The starting design is a 94-residue helical minibinder aimed at an archaeal thioredoxin. It sits with helices 3 and 4 against the target's active-site motif and the loops beside it, while a connecting loop and helix 5 add further contacts. Every structure and outcome here is computed, not measured in an experiment.

Target sequence: MVTELNESTFDQFVESNKIAIIDCWAPWCGPCRRMGPIIDEVAEELAGKVGVAKLNTDENQGIAVRFQINAIPTLLVFKDNILVQALVGLRPKESIIEFINTL

Starting binder sequence: SMSAKEIKKLFEEFIKFMEERDDEEEKLKAAKKFFERVKSEALKTKDQEVIKVLREQLKELSYQLGEDPEINRMMFSVHRNKKISKKFKKWLNQ

Modelled complex:
Amino acid sequence: MVTELNESTFDQFVESNKIAIIDCWAPWCGPCRRMGPIIDEVAEELAGKVGVAKLNTDENQGIAVRFQINAIPTLLVFKDNILVQALVGLRPKESIIEFINTL
Amino acid sequence: SMSAKEIKKLFEEFIKFMEERDDEEEKLKAAKKFFERVKSEALKTKDQEVIKVLREQLKELSYQLGEDPEINRMMFSVHRNKKISKKFKKWLNQ
């Protein structure tokens, strides 16, 4: 099960994982429904290597502003507490894993 | 301002237009005009049924066309407007 973050838990999650992947979504977002299962598979396949979480941008607008999110789904990818990439749009599991393997 | 029925028709016609066209420039122009109209109606309305229909239609639009990057960006912009966001949230949280 992938953890749901909020503004008070976001920074600790990113700090406590060597690599963190955060799926930014909203209830109204059609493509986000398709991204959910994909992210669950990524979390399972990369268990122990990366931290994977979700963030509802409607309920956490401060995070969306802070990272300049203007489209969803967006994956925020952190390495060593530094944002290394924002991956915008629906994408397959293999694309995500391939990117993570380059870090 | 538009009634709930007029809002539904506006969305239906927009979806049909986007699905029937291949000219990306024509589609982008139509999308900009459509979302400007939607944002304007969402800001103006005090009618709870119109607010409900706008929210429902935007969700359906996202399911049908939300993988289009320009549609996605314009949709996000509507939902990030603070006044519109408050109207949508208040309706759900009563």

The binder's Lys59, Ser62, Met75, Phe76 and His79 gather around the target's Trp28. The binder's Tyr63 and Glu67 meet the target helix running from Gly30 to Arg34, and its Asn72, Arg73 and Phe76 lie along the target loop from Ile69 to Ile72. Each design below makes one replacement in the parent, meaning the best binder up to that point.

## Design 1: R55Y

When R55Y is introduced into the starting design, predicted binding improves greatly. Arg55, on binder helix 3, has no lasting contact with the target, whereas the tyrosine just reaches the target's Pro27 and Trp28. Elsewhere, the binder's His79 gains a hydrogen bond to that tryptophan, and its Arg73 leaves the target's Asn70. The tyrosine's own contact is light for so large a gain, so it may also help the surrounding interface settle. This design becomes the parent.

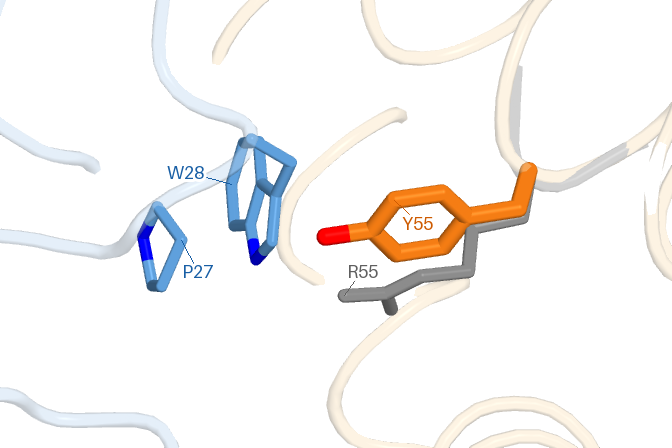
R55Y beside the target's Pro27 and Trp28, with the old side chain in gray, the new one in orange and target residues in blue. Throughout, dashed lines are the polar contacts of just the one model drawn; the description keeps to bonds found in a majority of the models.

## Design 2: F76Q

The F76Q variant is predicted to engage the target far less strongly than the parent does. Phe76, on binder helix 4, bridges the target's Trp28 and its Ile69 to Ile72 loop. With glutamine, no reliable bound arrangement emerges, so there are no new contacts to read. A flexible amide is probably a poor substitute for a flat ring on this largely nonpolar patch.

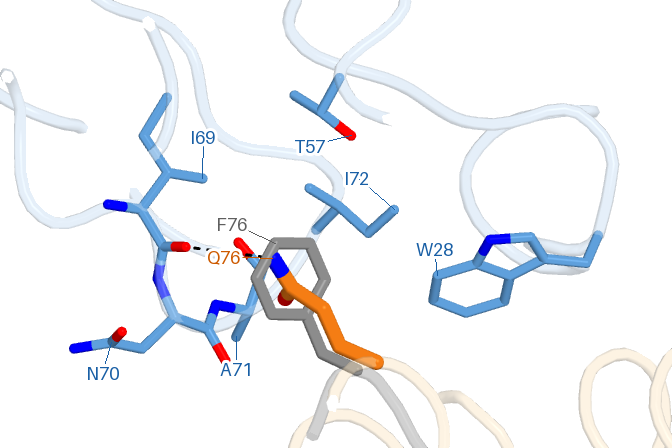
F76Q among the target's Trp28, Thr57 and Ile69 to Ile72.

## Design 3: F76K

F76K comes out as probably much looser than the parent. Here too the binder cannot be placed on the target with any certainty. Lysine has a long hydrocarbon stem, but it likely cannot cover the target's Trp28 and Ile72 as the ring does, and its charge would be costly to bury. Phe76 stays.

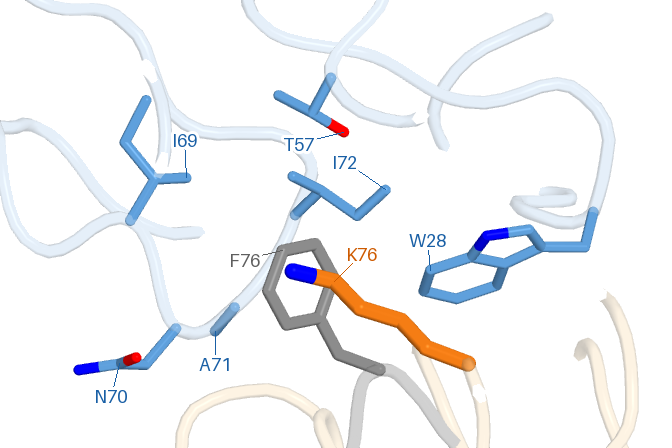
F76K with the target's Trp28, Thr57 and Ile69 to Ile72.

## Design 4: S62V

For S62V, the computed verdict is much worse binding. In the parent, Ser62 on helix 3 hydrogen-bonds to the backbone of the target's Trp28 and Gly30. The valine version yields no trustworthy complex. Valine removes the hydroxyl and adds a branch close to the main chain, and either could hurt where the proteins approach so closely.

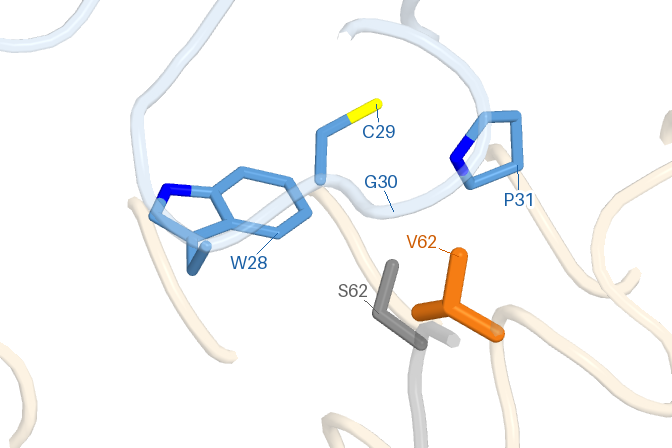
S62V next to the target's Trp28, Cys29, Gly30 and Pro31.

## Design 5: Y55L

The predicted outcome of Y55L is a loss of binding. The parent's tyrosine grazes the target's Pro27 and Trp28, while leucine keeps no consistent hold on either. Being hydrophobic is apparently not enough here, and the reach or flat face of the ring may be what counts. Tyr55 is kept.

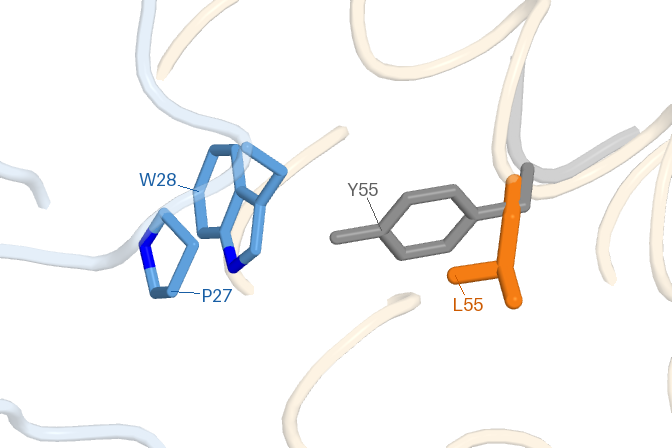
Y55L near the target's Pro27 and Trp28.

## Design 6: E67D

The E67D variant shows essentially unchanged binding in the prediction. Glu67, in a binder loop, rests against the target's Pro31 and forms a salt bridge with its Arg34. Aspartate, one carbon shorter, gives up the proline contact but keeps the salt bridge, which suggests that either acid can serve. The parent retains Glu67.

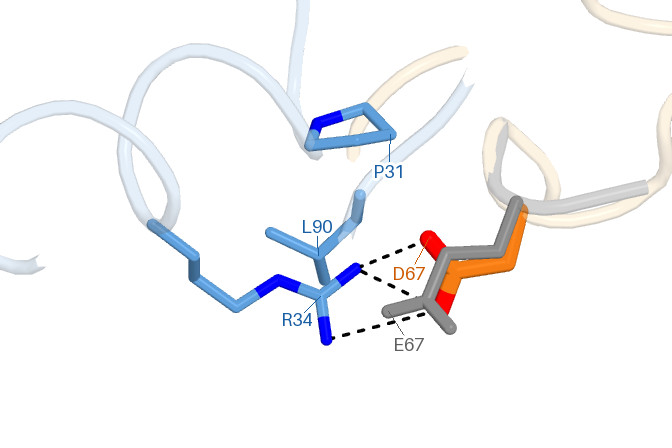
E67D with the target's Pro31, Arg34 and Leu90.

## Design 7: S62T

When S62T is introduced into the parent, modelled binding weakens sharply. Threonine preserves serine's hydrogen bonds to the backbone of the target's Trp28 and Gly30, and also leans on the tryptophan, so the contacts alone do not explain the drop. One plausible reading is that even an extra methyl group crowds this spot. Ser62 stays.

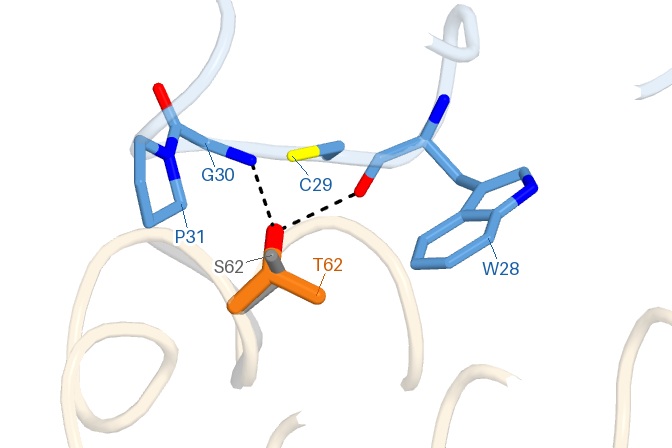
S62T alongside the target's Trp28 to Pro31.

## Design 8: K89R

K89R is probably indistinguishable from the parent in computed binding. The parent's Lys89, on helix 5, pairs with the target's Glu59, whereas arginine only brushes the target's Asp58. The binder's Ser62 also picks up contact with the target's Cys29. The salt bridge seems to be worth little, as is common for charge pairs exposed to water, and the replacement is not kept.

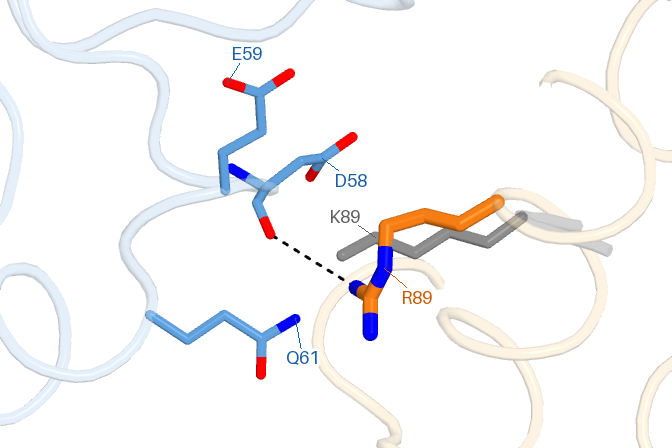
K89R near the target's Asp58, Glu59 and Gln61.

## Design 9: M75I

For M75I, the verdict is improved predicted binding. Both side chains press against the target's Trp28 from binder helix 4, and the salt bridge from the binder's Lys89 to the target's Glu59 disappears, so no added contact accounts for the gain. Isoleucine is less flexible than methionine and may give the tryptophan a firmer surface to rest on. M75I joins R55Y in the new parent.

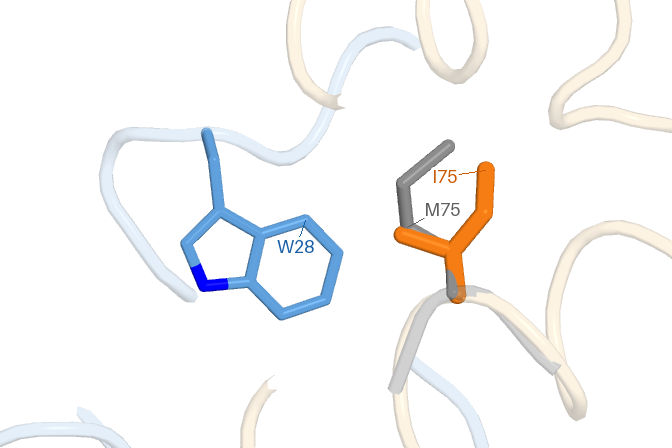
M75I against the target's Trp28.

## Design 10: H79W

The H79W variant is expected to hold the target far less strongly than the parent does. His79, on binder helix 4, both touches the target's Trp28 and hydrogen-bonds to it. Tryptophan keeps the touch without the bond, while the binder's Arg80 gains a hydrogen bond to the target's Asn70. The bulky double ring may simply fit badly here.

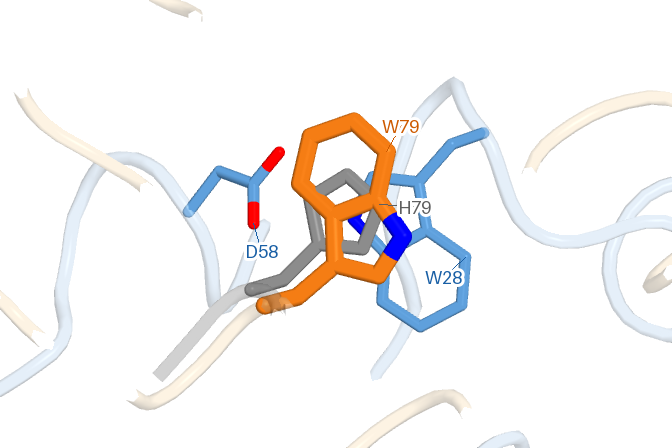
H79W with the target's Trp28 and Asp58.

## Design 11: R80M

R80M is modelled as probably tighter than the parent. Arg80, on binder helix 4, hydrogen-bonds to the backbone of the target's Ile69, while methionine instead settles against Gln61 and Ala64 on a target helix. The binder's Phe76 also gains contact with the target's Thr57, and its His79 makes a backbone hydrogen bond to the target's Gln61. An uncharged, pliable side chain seems to let helix 4 sit more snugly. R80M is carried forward with R55Y+M75I.

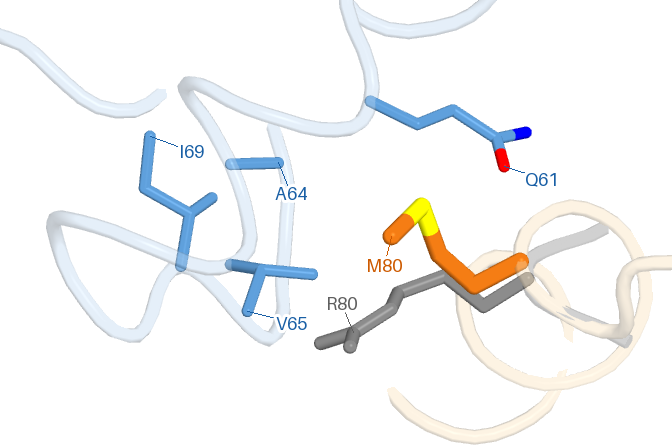
R80M among the target's Gln61, Ala64, Val65 and Ile69.

## Design 12: N72W

The computed outcome of N72W is a large loss of binding. Asn72, on binder helix 4, hydrogen-bonds to the backbone of the target's Ile72, a job that suits a small amide. Tryptophan leaves the complex without a dependable structure, most likely because it is too big to sit so near the target's main chain.

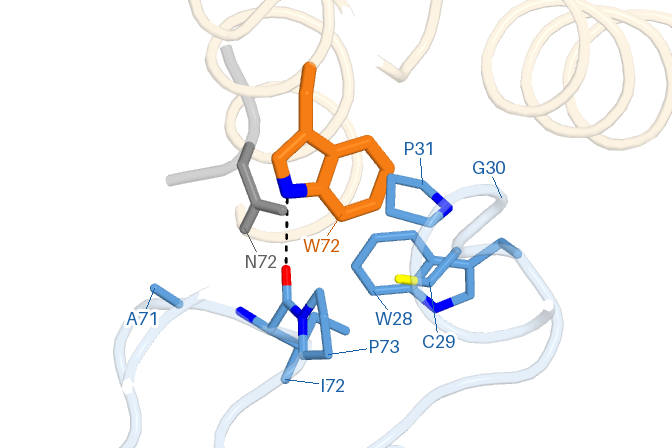
N72W with the target's Trp28 to Pro31 and Ala71 to Pro73.

## Design 13: G66P

The G66P variant shows poorer predicted binding. Gly66, in a binder loop, only skims the target's Pro31, and proline makes fuller contact with it. However, the binder's Tyr63 and Glu67 come away from the target's Cys29 and Pro31 respectively, and its Asn72 loses the bond to the target's Ile72. Proline's rigid backbone probably reshapes the loop at its neighbours' expense, and Gly66 is retained.

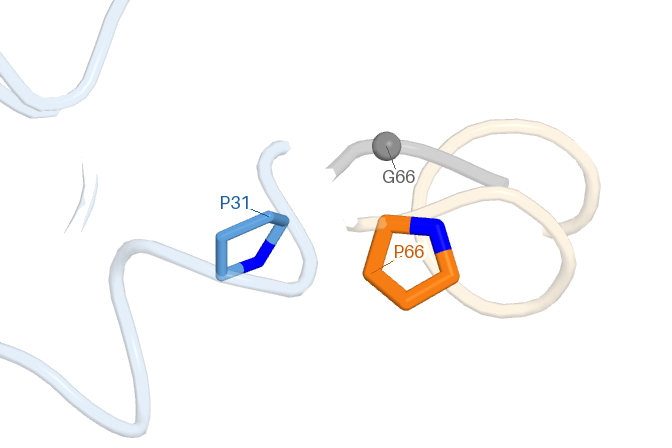
G66P facing the target's Pro31.

## Design 14: S62Q

When S62Q goes into the parent, binding is predicted to weaken severely. Serine nestles against the target's Trp28 and Cys29 and bonds to the backbone of its Gly30, while glutamine keeps only the tryptophan contact. Next door, the binder's Tyr63 loses its packing against the target's Cys29, Gly30 and Arg33. Taken with valine and threonine, this points to a site with no room for anything larger than serine.

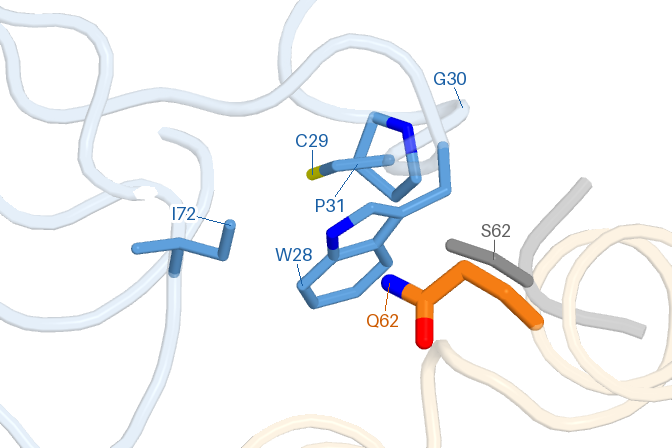
S62Q beside the target's Trp28 to Pro31 and Ile72.

## Design 15: H79N

The H79N variant engages the target less strongly than the parent in the prediction. Asparagine still meets the target's Trp28, but the hydrogen bonds to that residue and to the target's Gln61 are gone. The binder's Phe76 and Met80 also slip off the target's Thr57 and Ala64 respectively. A small amide may fill this space less well than a ring.

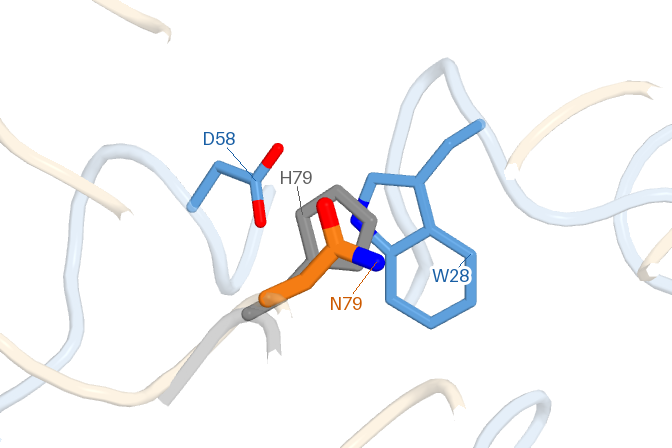
H79N near the target's Trp28 and Asp58.

## Design 16: I75F

I75F is computed to be probably looser than the parent. Phenylalanine lies against the target's Trp28 as isoleucine does, but the binder's His79 no longer hydrogen-bonds to that tryptophan. The binder's Tyr63 and Phe76 also lose the target's Cys29 and Thr57 respectively. The larger ring likely nudges the interface out of place, and Ile75 stays.

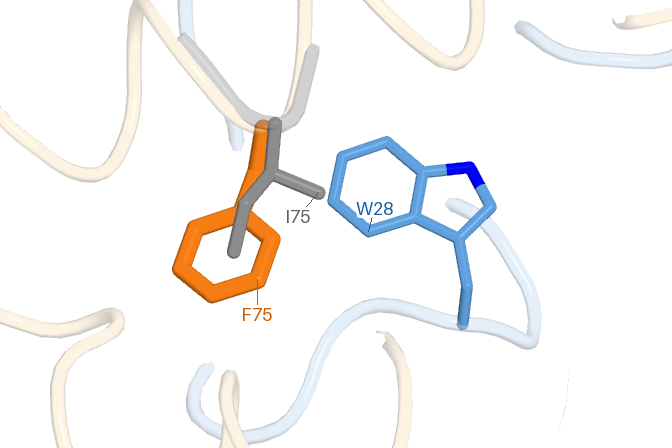
I75F next to the target's Trp28.

## Design 17: S85L

For S85L, predicted binding holds steady. Ser85, on binder helix 5, hydrogen-bonds to the target's Gln61, whereas leucine rests on the target's Asp58 and Gln61. The binder's Lys89 regains its salt bridge with the target's Glu59, while its His79 loses the bond to the target's Trp28. These exchanges appear to cancel, and the parent is unchanged.

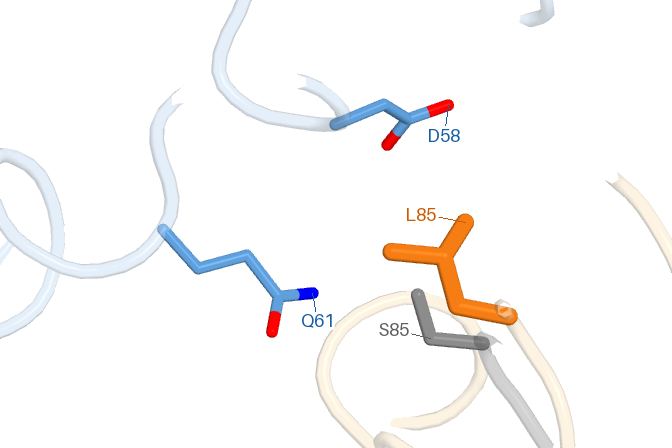
S85L with the target's Asp58 and Gln61.

## Design 18: H79Y

The modelled outcome of H79Y is no real change in binding. Tyrosine stays against the target's Trp28 without histidine's hydrogen bonds. The binder's Met80 trades the target's Ala64 for Trp28 and Thr57, and its Lys89 meets the target's Asp58, while its Tyr55 and Phe76 lose the target's Trp28 and Thr57 respectively. Since tryptophan and asparagine both fare worse, a single aromatic ring may matter more here than hydrogen bonding. His79 is kept.

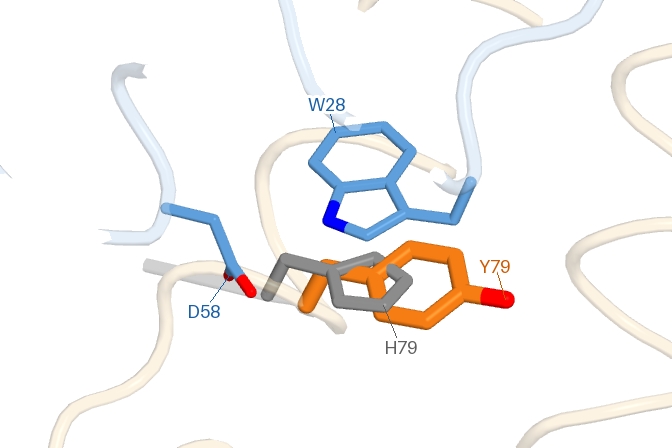
H79Y beside the target's Trp28 and Asp58.

## The resulting binder

The best design overall is design 11, R55Y+M75I+R80M. It is predicted to bind far better than the starting design, and its interface is modelled with confidence.

Final binder sequence: SMSAKEIKKLFEEFIKFMEERDDEEEKLKAAKKFFERVKSEALKTKDQEVIKVLYEQLKELSYQLGEDPEINRMIFSVHMNKKISKKFKKWLNQ

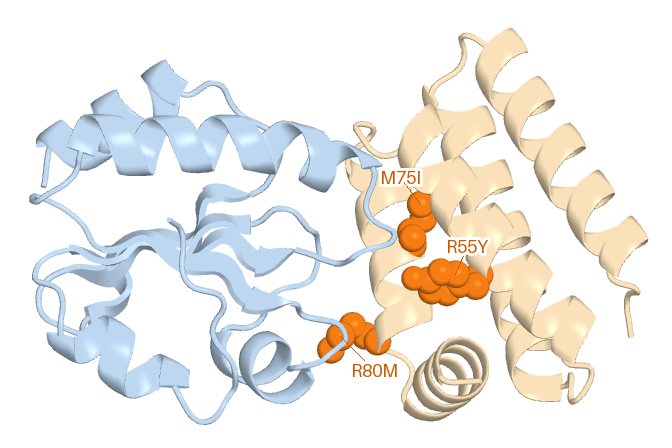
The whole final complex, with the target in pale blue, the binder in pale orange and the side chains that differ from the start as orange spheres.

## What this target wants

The predictions favor a binder that fits closely around the target's Trp28. On the binder, that means Tyr55 and Lys59 alongside it, a small serine at 62 bonding to the target backbone, a compact isoleucine at 75, phenylalanine at 76 reaching across to the neighbouring target loop, and a single ring, histidine or tyrosine, at 79.

Around this core, they favor a binder with Asn72 bonding to the target's Ile72 backbone, methionine over arginine at 80, and a flexible Gly66, with Tyr63 lying against the target's active-site helix. Either acid at binder position 67 can pair with the target's Arg34, and binder positions 85 and 89 tolerate the replacements tried.

They disfavor added bulk at binder position 62, tryptophan at 72 or 79, a polar or charged residue at 76 and, less severely, leucine at 55, proline at 66, phenylalanine at 75 and asparagine at 79. In these predictions, a side chain does best when it fits its own space and leaves the packing around it largely intact.